Engineer: The target is a DUF305 domain-containing protein from Alphaproteobacteria.

Target sequence: MQNYRIDNLHPEISMKPALLAAFLLAPLPLLAQEADHSGHMMHGNESPATMAFMEANMKMHGAMEIEYTGDADIDFVRGMIAHHQGAIDMARVVLEHGDDPEVKKLAEEIIAAQESEIRWMTEWLEKNGG

Starting nanobody: EVQLVESGGGLVQPGGSLRLSCAASGFLFRYYTMSWVRQAPGKGLEWVADIFSNPSDTYYVDSVKGRFTISRDNAKKSLYLQMNSLRAEDTAVYYCARTNFYQGPDRIFDHRGQGTLVTVSS

Computed backbone of the complex, before any changes:
């Protein structure tokens, strides 16, 4: 029996003022800028696509912070669910923001294949106490 | 802005049928796993069914298998739940939900609609 809870997770790590305001605290706004922005031209910048990729990456890293049980099968499956979701999220970003039809086709294939594997992995965890 | 709007709920006798609809907008609907979830009076939320970006990939909670069918129309950005052989325990507010990610076997949703009430009563 599957027992899932719905959470209204904070929907995304975004350019919402809370993140920027917290990091732009009055004591450190220039230092934080210099750590990040004096080399700013080396980044992908603030485009909508770049922000979406950064959000997907941060979400994946949060989901991959699992407590290891010491059972390699359980720990592998739990980690791979999070990893697959990150790949799906990045595929969605390129489908929304990209232009190249071959890259978009690859992204569609990634979504379909990894959704199927996530289903298998979640069912396996349900059966095996993970 | 992501929007999900459910409709089709109502009062039905045990053994009856209803078809729920959900109109989606503001995102690339065809590339998201979509779900129906429900909340019975005085209870927490219960996952009912999933449909993946491939519409033939569908999954159900055991209590509705064989009675409910989830489907989607990607061109219309619409999600459906055909509910047959309804029972009193199916009485709930039904929500259309977009899956954000998974925490182990648990589904985490980032958006849901306002819900549509299904009452199964003699």
């Amino acid at each position: 029996m599957q027992n899932y809870r719905i959470d209204n997770l904070h929907p995304e790590i975004s350019m919402k003022p809370a993140l920027l305001a917290a990091f732009l605290l009055a004591p450190l706004p220039l230092l934080a800028q210099e750590a990040d922005h004096s080399g700013h031209m080396m980044h992908g910048n603030e485009s909508p696509a770049t922000m979406a990729f950064m959000e997907a990456n941060m979400k994946m890293h949060g989901a991959m912070e699992i407590e290891y049980t010491g059972d390699a099968d359980i720990d592998f499956v739990r980690g791979m669910i999070a990893h697959h979701q990150g790949a799906i999220d990045m595929a969605r970003v390129v489908l929304e923001h990209g232009d190249d039809p071959e890259v978009k086709k690859l992204a569609e294939e990634i979504i379909a294949a990894q959704e199927s594997e996530i289903r298998w992995m979640t069912e396996w965890l349900e059966k095996n106490g993970g | 802005e992501v929007q999900l709007v459910e409709s089709g709920g109502g009062l039905v006798q045990p053994g009856g049928s209803l078809r729920l609809s959900c109109a989606a907008s503001g995102f690339l609907f065809r590339y998201y796993t979509m779900s129906w979830v429900r909340q019975a009076p005085g209870k927490g939320l219960e996952w009912v069914a999933d449909i993946f970006s491939n519409p033939s990939d569908t999954y159900y909670v055991d209590s509705v298998k064989g009675r409910f069918t989830i489907s989607r129309d990607n061109a219309k950005k619409s999600l459906y739940l055909q509910m047959n052989s309804l029972r009193a325990e199916d009485t709930a507010v039904y929500y259309c939900a977009r899956t954000n990610f998974y925490q182990g076997p648990d589904r985490i949703f980032d958006h849901r609609g306002q819900g549509t009430l299904v009452t199964v009563s003699s």

Analyst: All structures and binding outcomes here are computed predictions, not measurements.

Engineer: With each chain numbered sequentially, what does the binder change N100D do?

Analyst: Asn100 in CDR3 hydrogen-bonds to target Lys59 and Gln85. The predicted effect is neutral, so the starting sequence remains the working design. Aspartate trades those bonds for a salt bridge with Lys59, perhaps an even exchange.

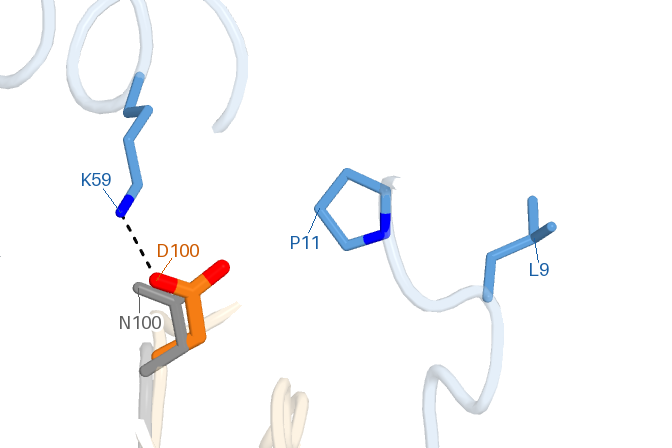
N100D near target Lys59, with the old side chain gray, the new one orange and target residues blue. These views use one predicted model apiece and draw its polar contacts as dashes; some don't hold up in repeat predictions, and the text doesn't count them.

Engineer: What about D57E?

Analyst: Asp57 in CDR2 has no stable contact with the target. The variant ranks higher and becomes the working design. Glutamate, one carbon longer, just grazes target Ser116. Its reach may help, though the contact is faint and the binder also shifts.

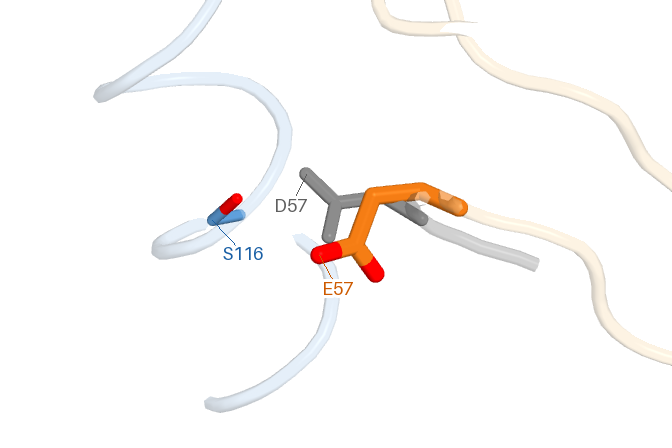
D57E beside target Ser116.

Engineer: And S53Y+G104L?

Analyst: Ser53 in CDR2 hydrogen-bonds to target Glu115 through both backbone and side chain, while Gly104 in CDR3 brushes target Ile81, Thr122 and Leu125. The pair brings a predicted gain and is kept. Tyr53 retains the backbone bond and lies against target Ile111 and Ala112, and Leu104 meets target Arg78 and Ile81. CDR3 resettles, with Phe101 gaining contacts to target Gln85 and Ile118 and Asn100 losing its bonds to Lys59. The larger side chains probably bury more nonpolar surface, but neither can be credited alone.

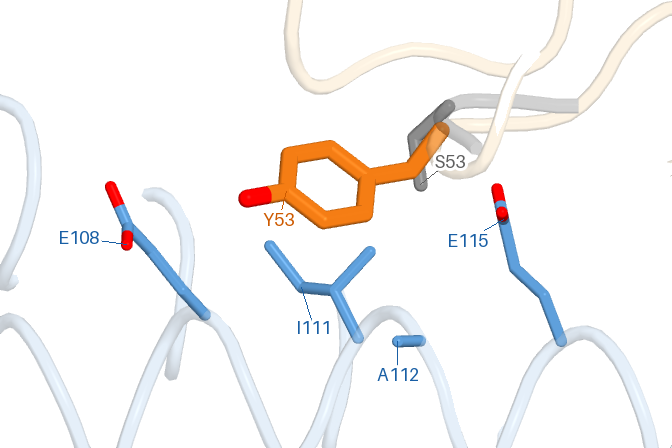
S53Y among target Glu108, Ile111, Ala112 and Glu115.

Engineer: How does D106Q+I108K fare?

Analyst: In the working design, neither CDR3 residue holds a lasting target contact. The ranking is essentially unchanged, and the pair is dropped. Neither replacement engages the target, which may be why the added positive charge matters little.

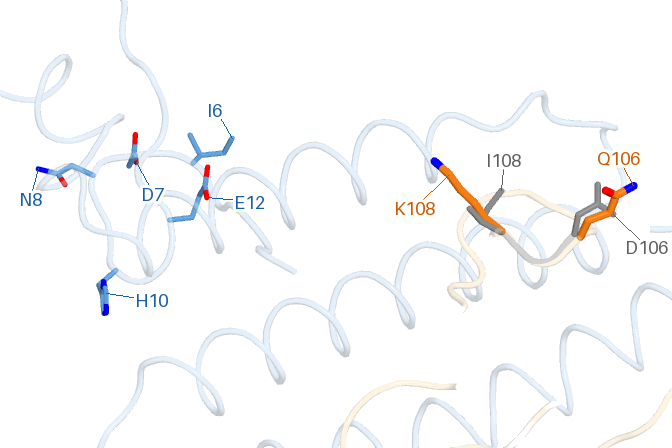
D106Q+I108K with target Ile6, Asp7, His10 and Glu12.

Engineer: What happens with F52Y+E57D?

Analyst: In CDR2, Phe52 rests against target Glu115 and Arg119, and Glu57 now sits against Ser116. This combination is expected to hurt and is set aside. Tyr52 keeps the same partners, while Asp57 loses Ser116. Undoing the earlier lengthening is a plausible cause, although the added hydroxyl could contribute.

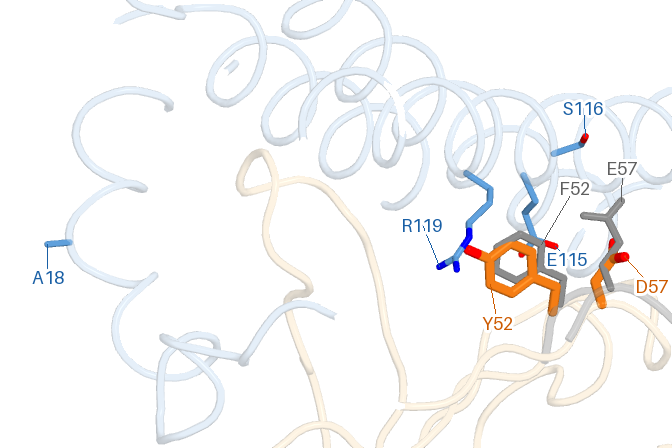
F52Y+E57D near target Glu115, Ser116 and Arg119.

Engineer: What about Y31R+D50E+Y102N?

Analyst: Tyr31 in CDR1 contacts target Leu95 and Ile111 and hydrogen-bonds to Glu108 and, through its backbone, Arg92. Asp50 in CDR2 has no regular partner. Tyr102 in CDR3 now nestles among target Lys59, Met60, Ala63, Gln85, Gly86 and Asp89, hydrogen-bonding to Asp89. The predicted loss is large, and the variant is discarded. It has no reliably modelled binding position, so its contacts are unknown. Removing two well-connected rings is the likely cause, but the three changes cannot be separated.

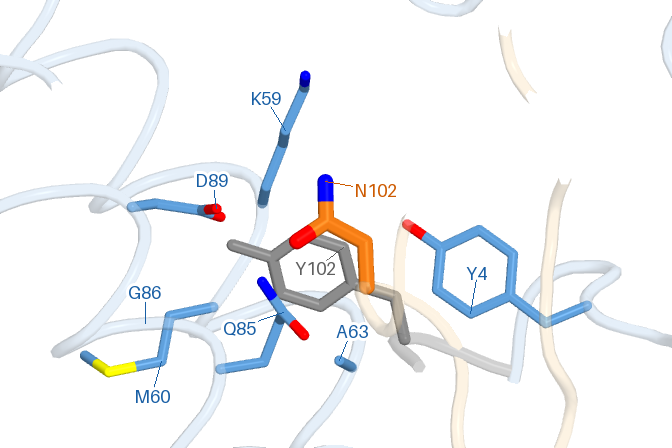
Y102N with target Lys59, Met60, Ala63, Gln85 and Asp89.

Engineer: And N100D on the present working design?

Analyst: Binder Asn100 now simply leans on target Gln85. Again the variant ranks about level, so asparagine stays. Aspartate keeps that contact and adds a salt bridge to target Lys59. The cost of stripping water from the charges may cancel their attraction.

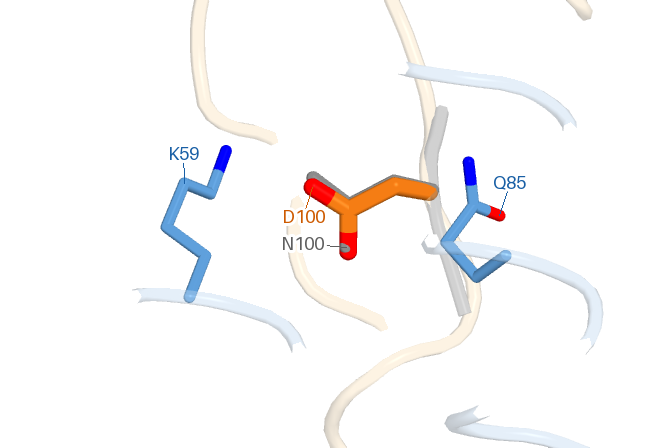
N100D beside target Lys59 and Gln85.

Engineer: What does D106Q do alone?

Analyst: Binder Asp106 has no settled partner on the target. The change is expected neither to help nor to hurt, and is not kept. Glutamine finds no partner either, suggesting that this charge is dispensable.

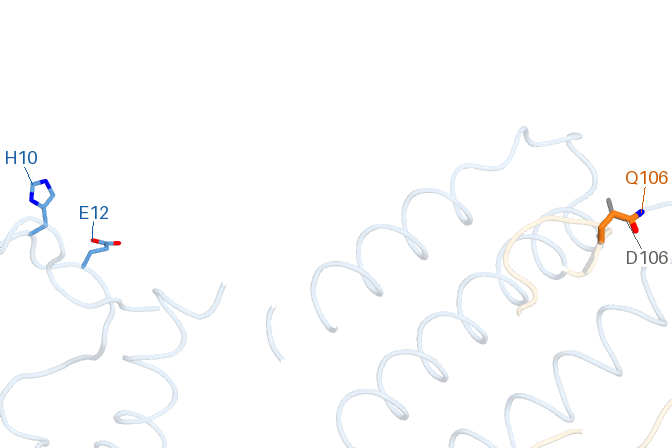
D106Q with target His10 and Glu12.

Engineer: How about E57D+Y102K?

Analyst: Binder Glu57 touches target Ser116, and Tyr102 fills the site between target Met60 and Asp89. The predicted effect is strongly negative, so both original residues stay. Asp57 loses its contact, and Lys102 retains only target Ala63. A flexible, charged chain probably replaces the broad ring poorly, especially near target Lys59, though the shortening at 57 may share the blame.

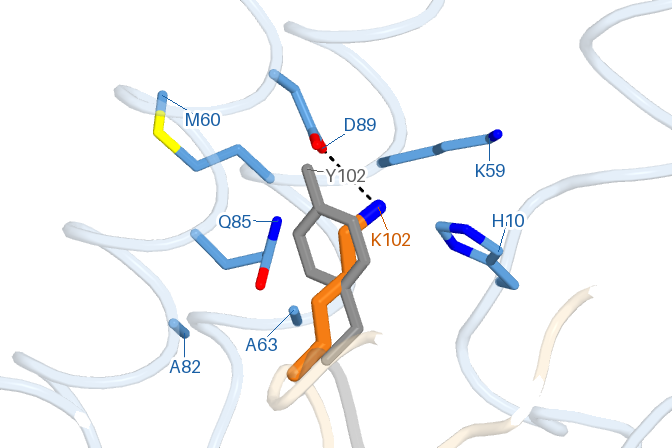
Y102K among target Lys59, Met60, Ala63, Gln85 and Asp89.

Engineer: And I108K by itself?

Analyst: Binder Ile108 makes no persistent target contact. There is no clear predicted gain or loss, and the working design stands. Lysine also stays unengaged, which probably explains the tolerance. Binder Tyr102 picks up target Ala82 and a hydrogen bond to the Gly86 backbone, without evident benefit.

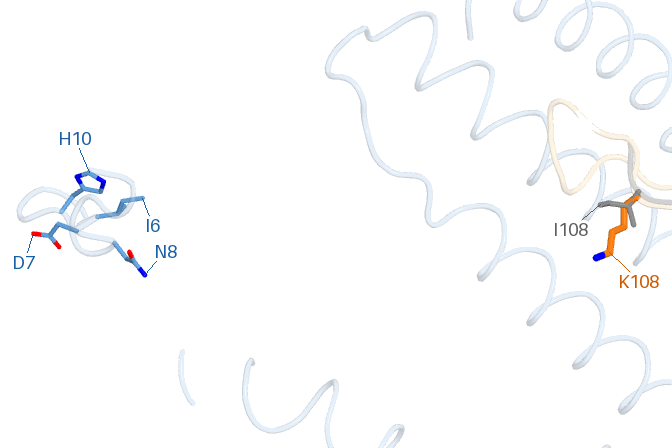
I108K with target Ile6, Asp7, Asn8 and His10.

Engineer: What does Y32E do?

Analyst: Tyr32 in CDR1 lies against target Arg92. The variant ranks about the same and is not adopted. Glutamate keeps the contact and forms a salt bridge with that arginine, so charge pairing seems only to replace what the ring provides.

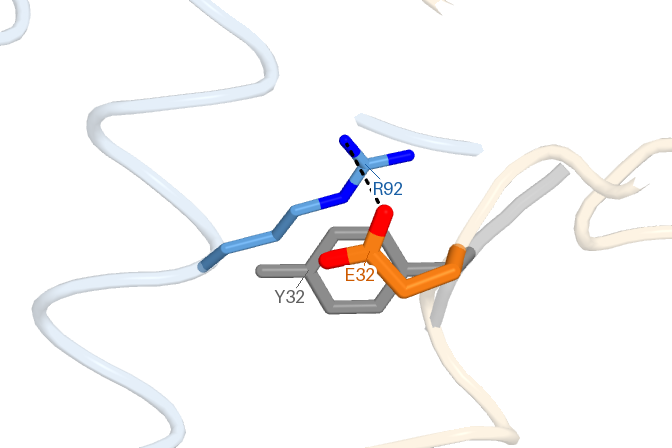
Y32E beside target Arg92.

Engineer: What about Y53V+I108N+F109S?

Analyst: Binder Tyr53 covers target Ile111 and Ala112, with a backbone bond to Glu115. In CDR3, Ile108 is unengaged and Phe109 skims target Glu12. This variant ranks lower and is dropped. Val53 contacts Ile111 and Glu115 and keeps the bond but loses Ala112, while Asn108 and Ser109 hold no contacts. Binder Tyr102 and Leu104 also lose some packing, despite new contacts elsewhere. The smaller side chain at 53 may be responsible, but it is not isolated.

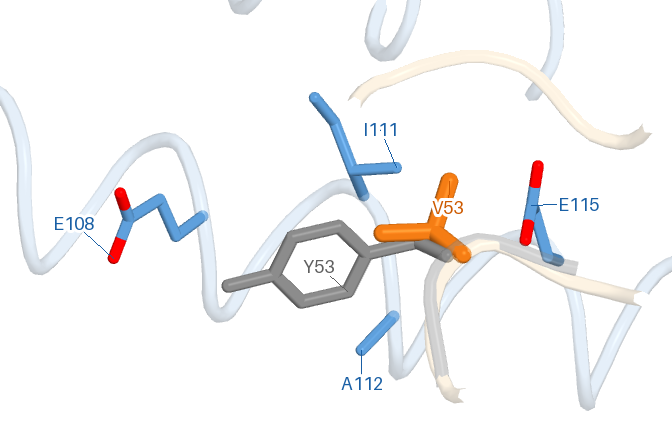
Y53V among target Glu108, Ile111, Ala112 and Glu115.

Engineer: How does N54Y+Y102Q turn out?

Analyst: Asn54 in CDR2 lightly touches target Glu115, and binder Tyr102 has its broad contacts and its bond to target Asp89. The variant ranks far lower and is discarded. No trustworthy arrangement of the complex emerges. All three variants that replace Tyr102 fall sharply, which points to that ring, although each carries other changes too.

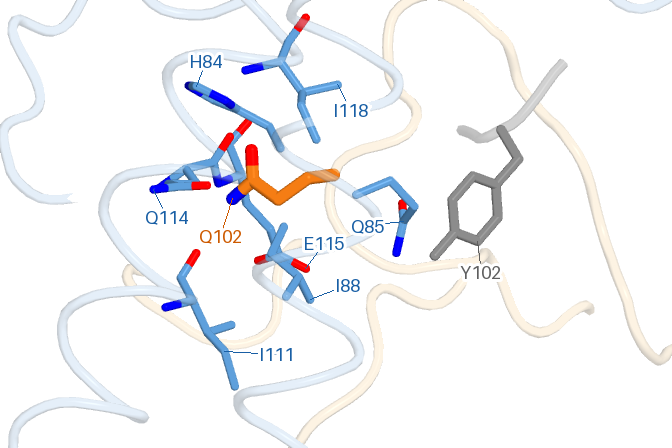
Y102Q laid onto the earlier design's pose, with target His84, Gln85, Ile88 and Ile118.

Engineer: And T33V+P105A+D106Q?

Analyst: Thr33 in CDR1 hydrogen-bonds to target Glu115. In CDR3, Pro105 grazes target Gly130 and Asp106 is unengaged. The predicted effect is positive, and all three changes enter the working design. Val33 swaps the hydrogen bond for packing against Glu115, Ala105 meets target Thr122, and Gln106 stays free, while binder Leu104 loses target Ile81. Because D106Q alone is neutral, the gain may come from valine's packing or from freeing the loop of proline's constraint.

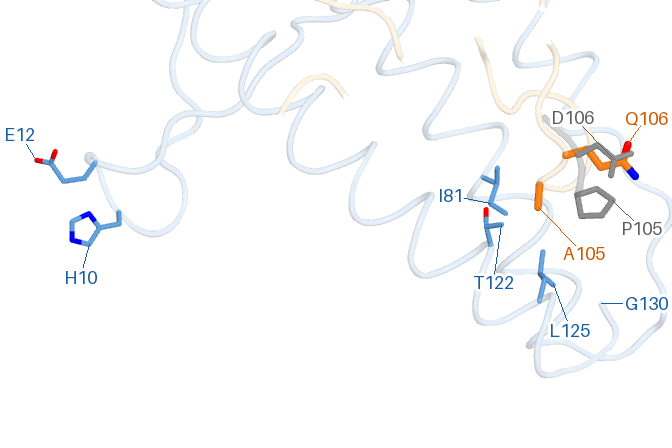
P105A+D106Q with target Ile81, Thr122, Leu125 and Gly130.

Engineer: What does Q103G do?

Analyst: Gln103 in CDR3 has no consistent target contact. Replacing it is expected to help, and the change is kept. Glycine adds no contact, and binder Ala105 loses target Thr122, so the contacts do not explain the gain. Glycine might ease a backbone turn beside Tyr102.

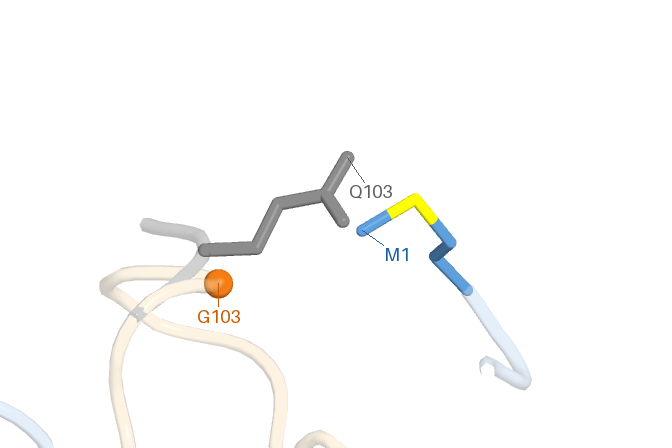
Q103G with target Met1.

Engineer: Which design is best overall?

Analyst: The one carrying T33V+S53Y+D57E+Q103G+G104L+P105A+D106Q. It ranks far higher than the start, and its interface is predicted with confidence.

Final sequence: EVQLVESGGGLVQPGGSLRLSCAASGFLFRYYVMSWVRQAPGKGLEWVADIFYNPSETYYVDSVKGRFTISRDNAKKSLYLQMNSLRAEDTAVYYCARTNFYGLAQRIFDHRGQGTLVTVSS

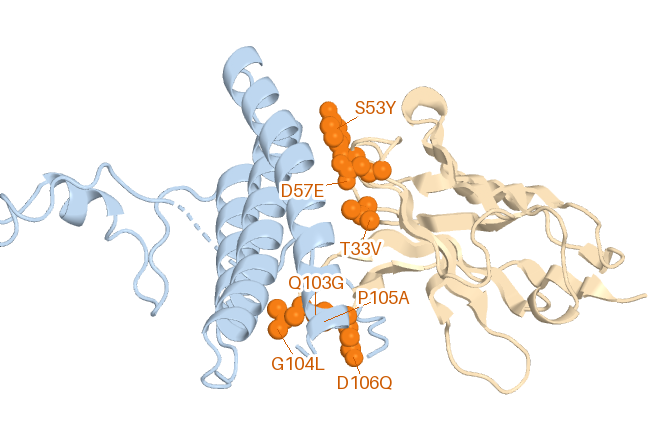
The final complex, with the target pale blue, the binder pale orange and side chains that differ from the start as orange spheres.

Engineer: What does this target want from a binder?

Analyst: The predictions favor aromatic and nonpolar side chains laid across its helices. In CDR3, that means Tyr102 between target Met60 and Asp89, Phe101 against target Ile118, and Leu104 against target Arg78 and Ala82. They also favor glycine at binder position 103.

In CDR1 and CDR2, the preferred design places Tyr31 and Tyr53 around target Ile111, Val33 and Phe52 against target Glu115, and Tyr59 on target Arg119. At binder position 57, glutamate reaches target Ser116 where aspartate does not. Several of these preferences rest on combined changes or contacts alone.

The predictions argue against shortening Glu57 or giving up the binder's rings at 31, 53 and especially 102. They show no clear reward for new salt bridges to target Lys59 or Arg92, or for merely altering the charge at binder positions 106 and 108.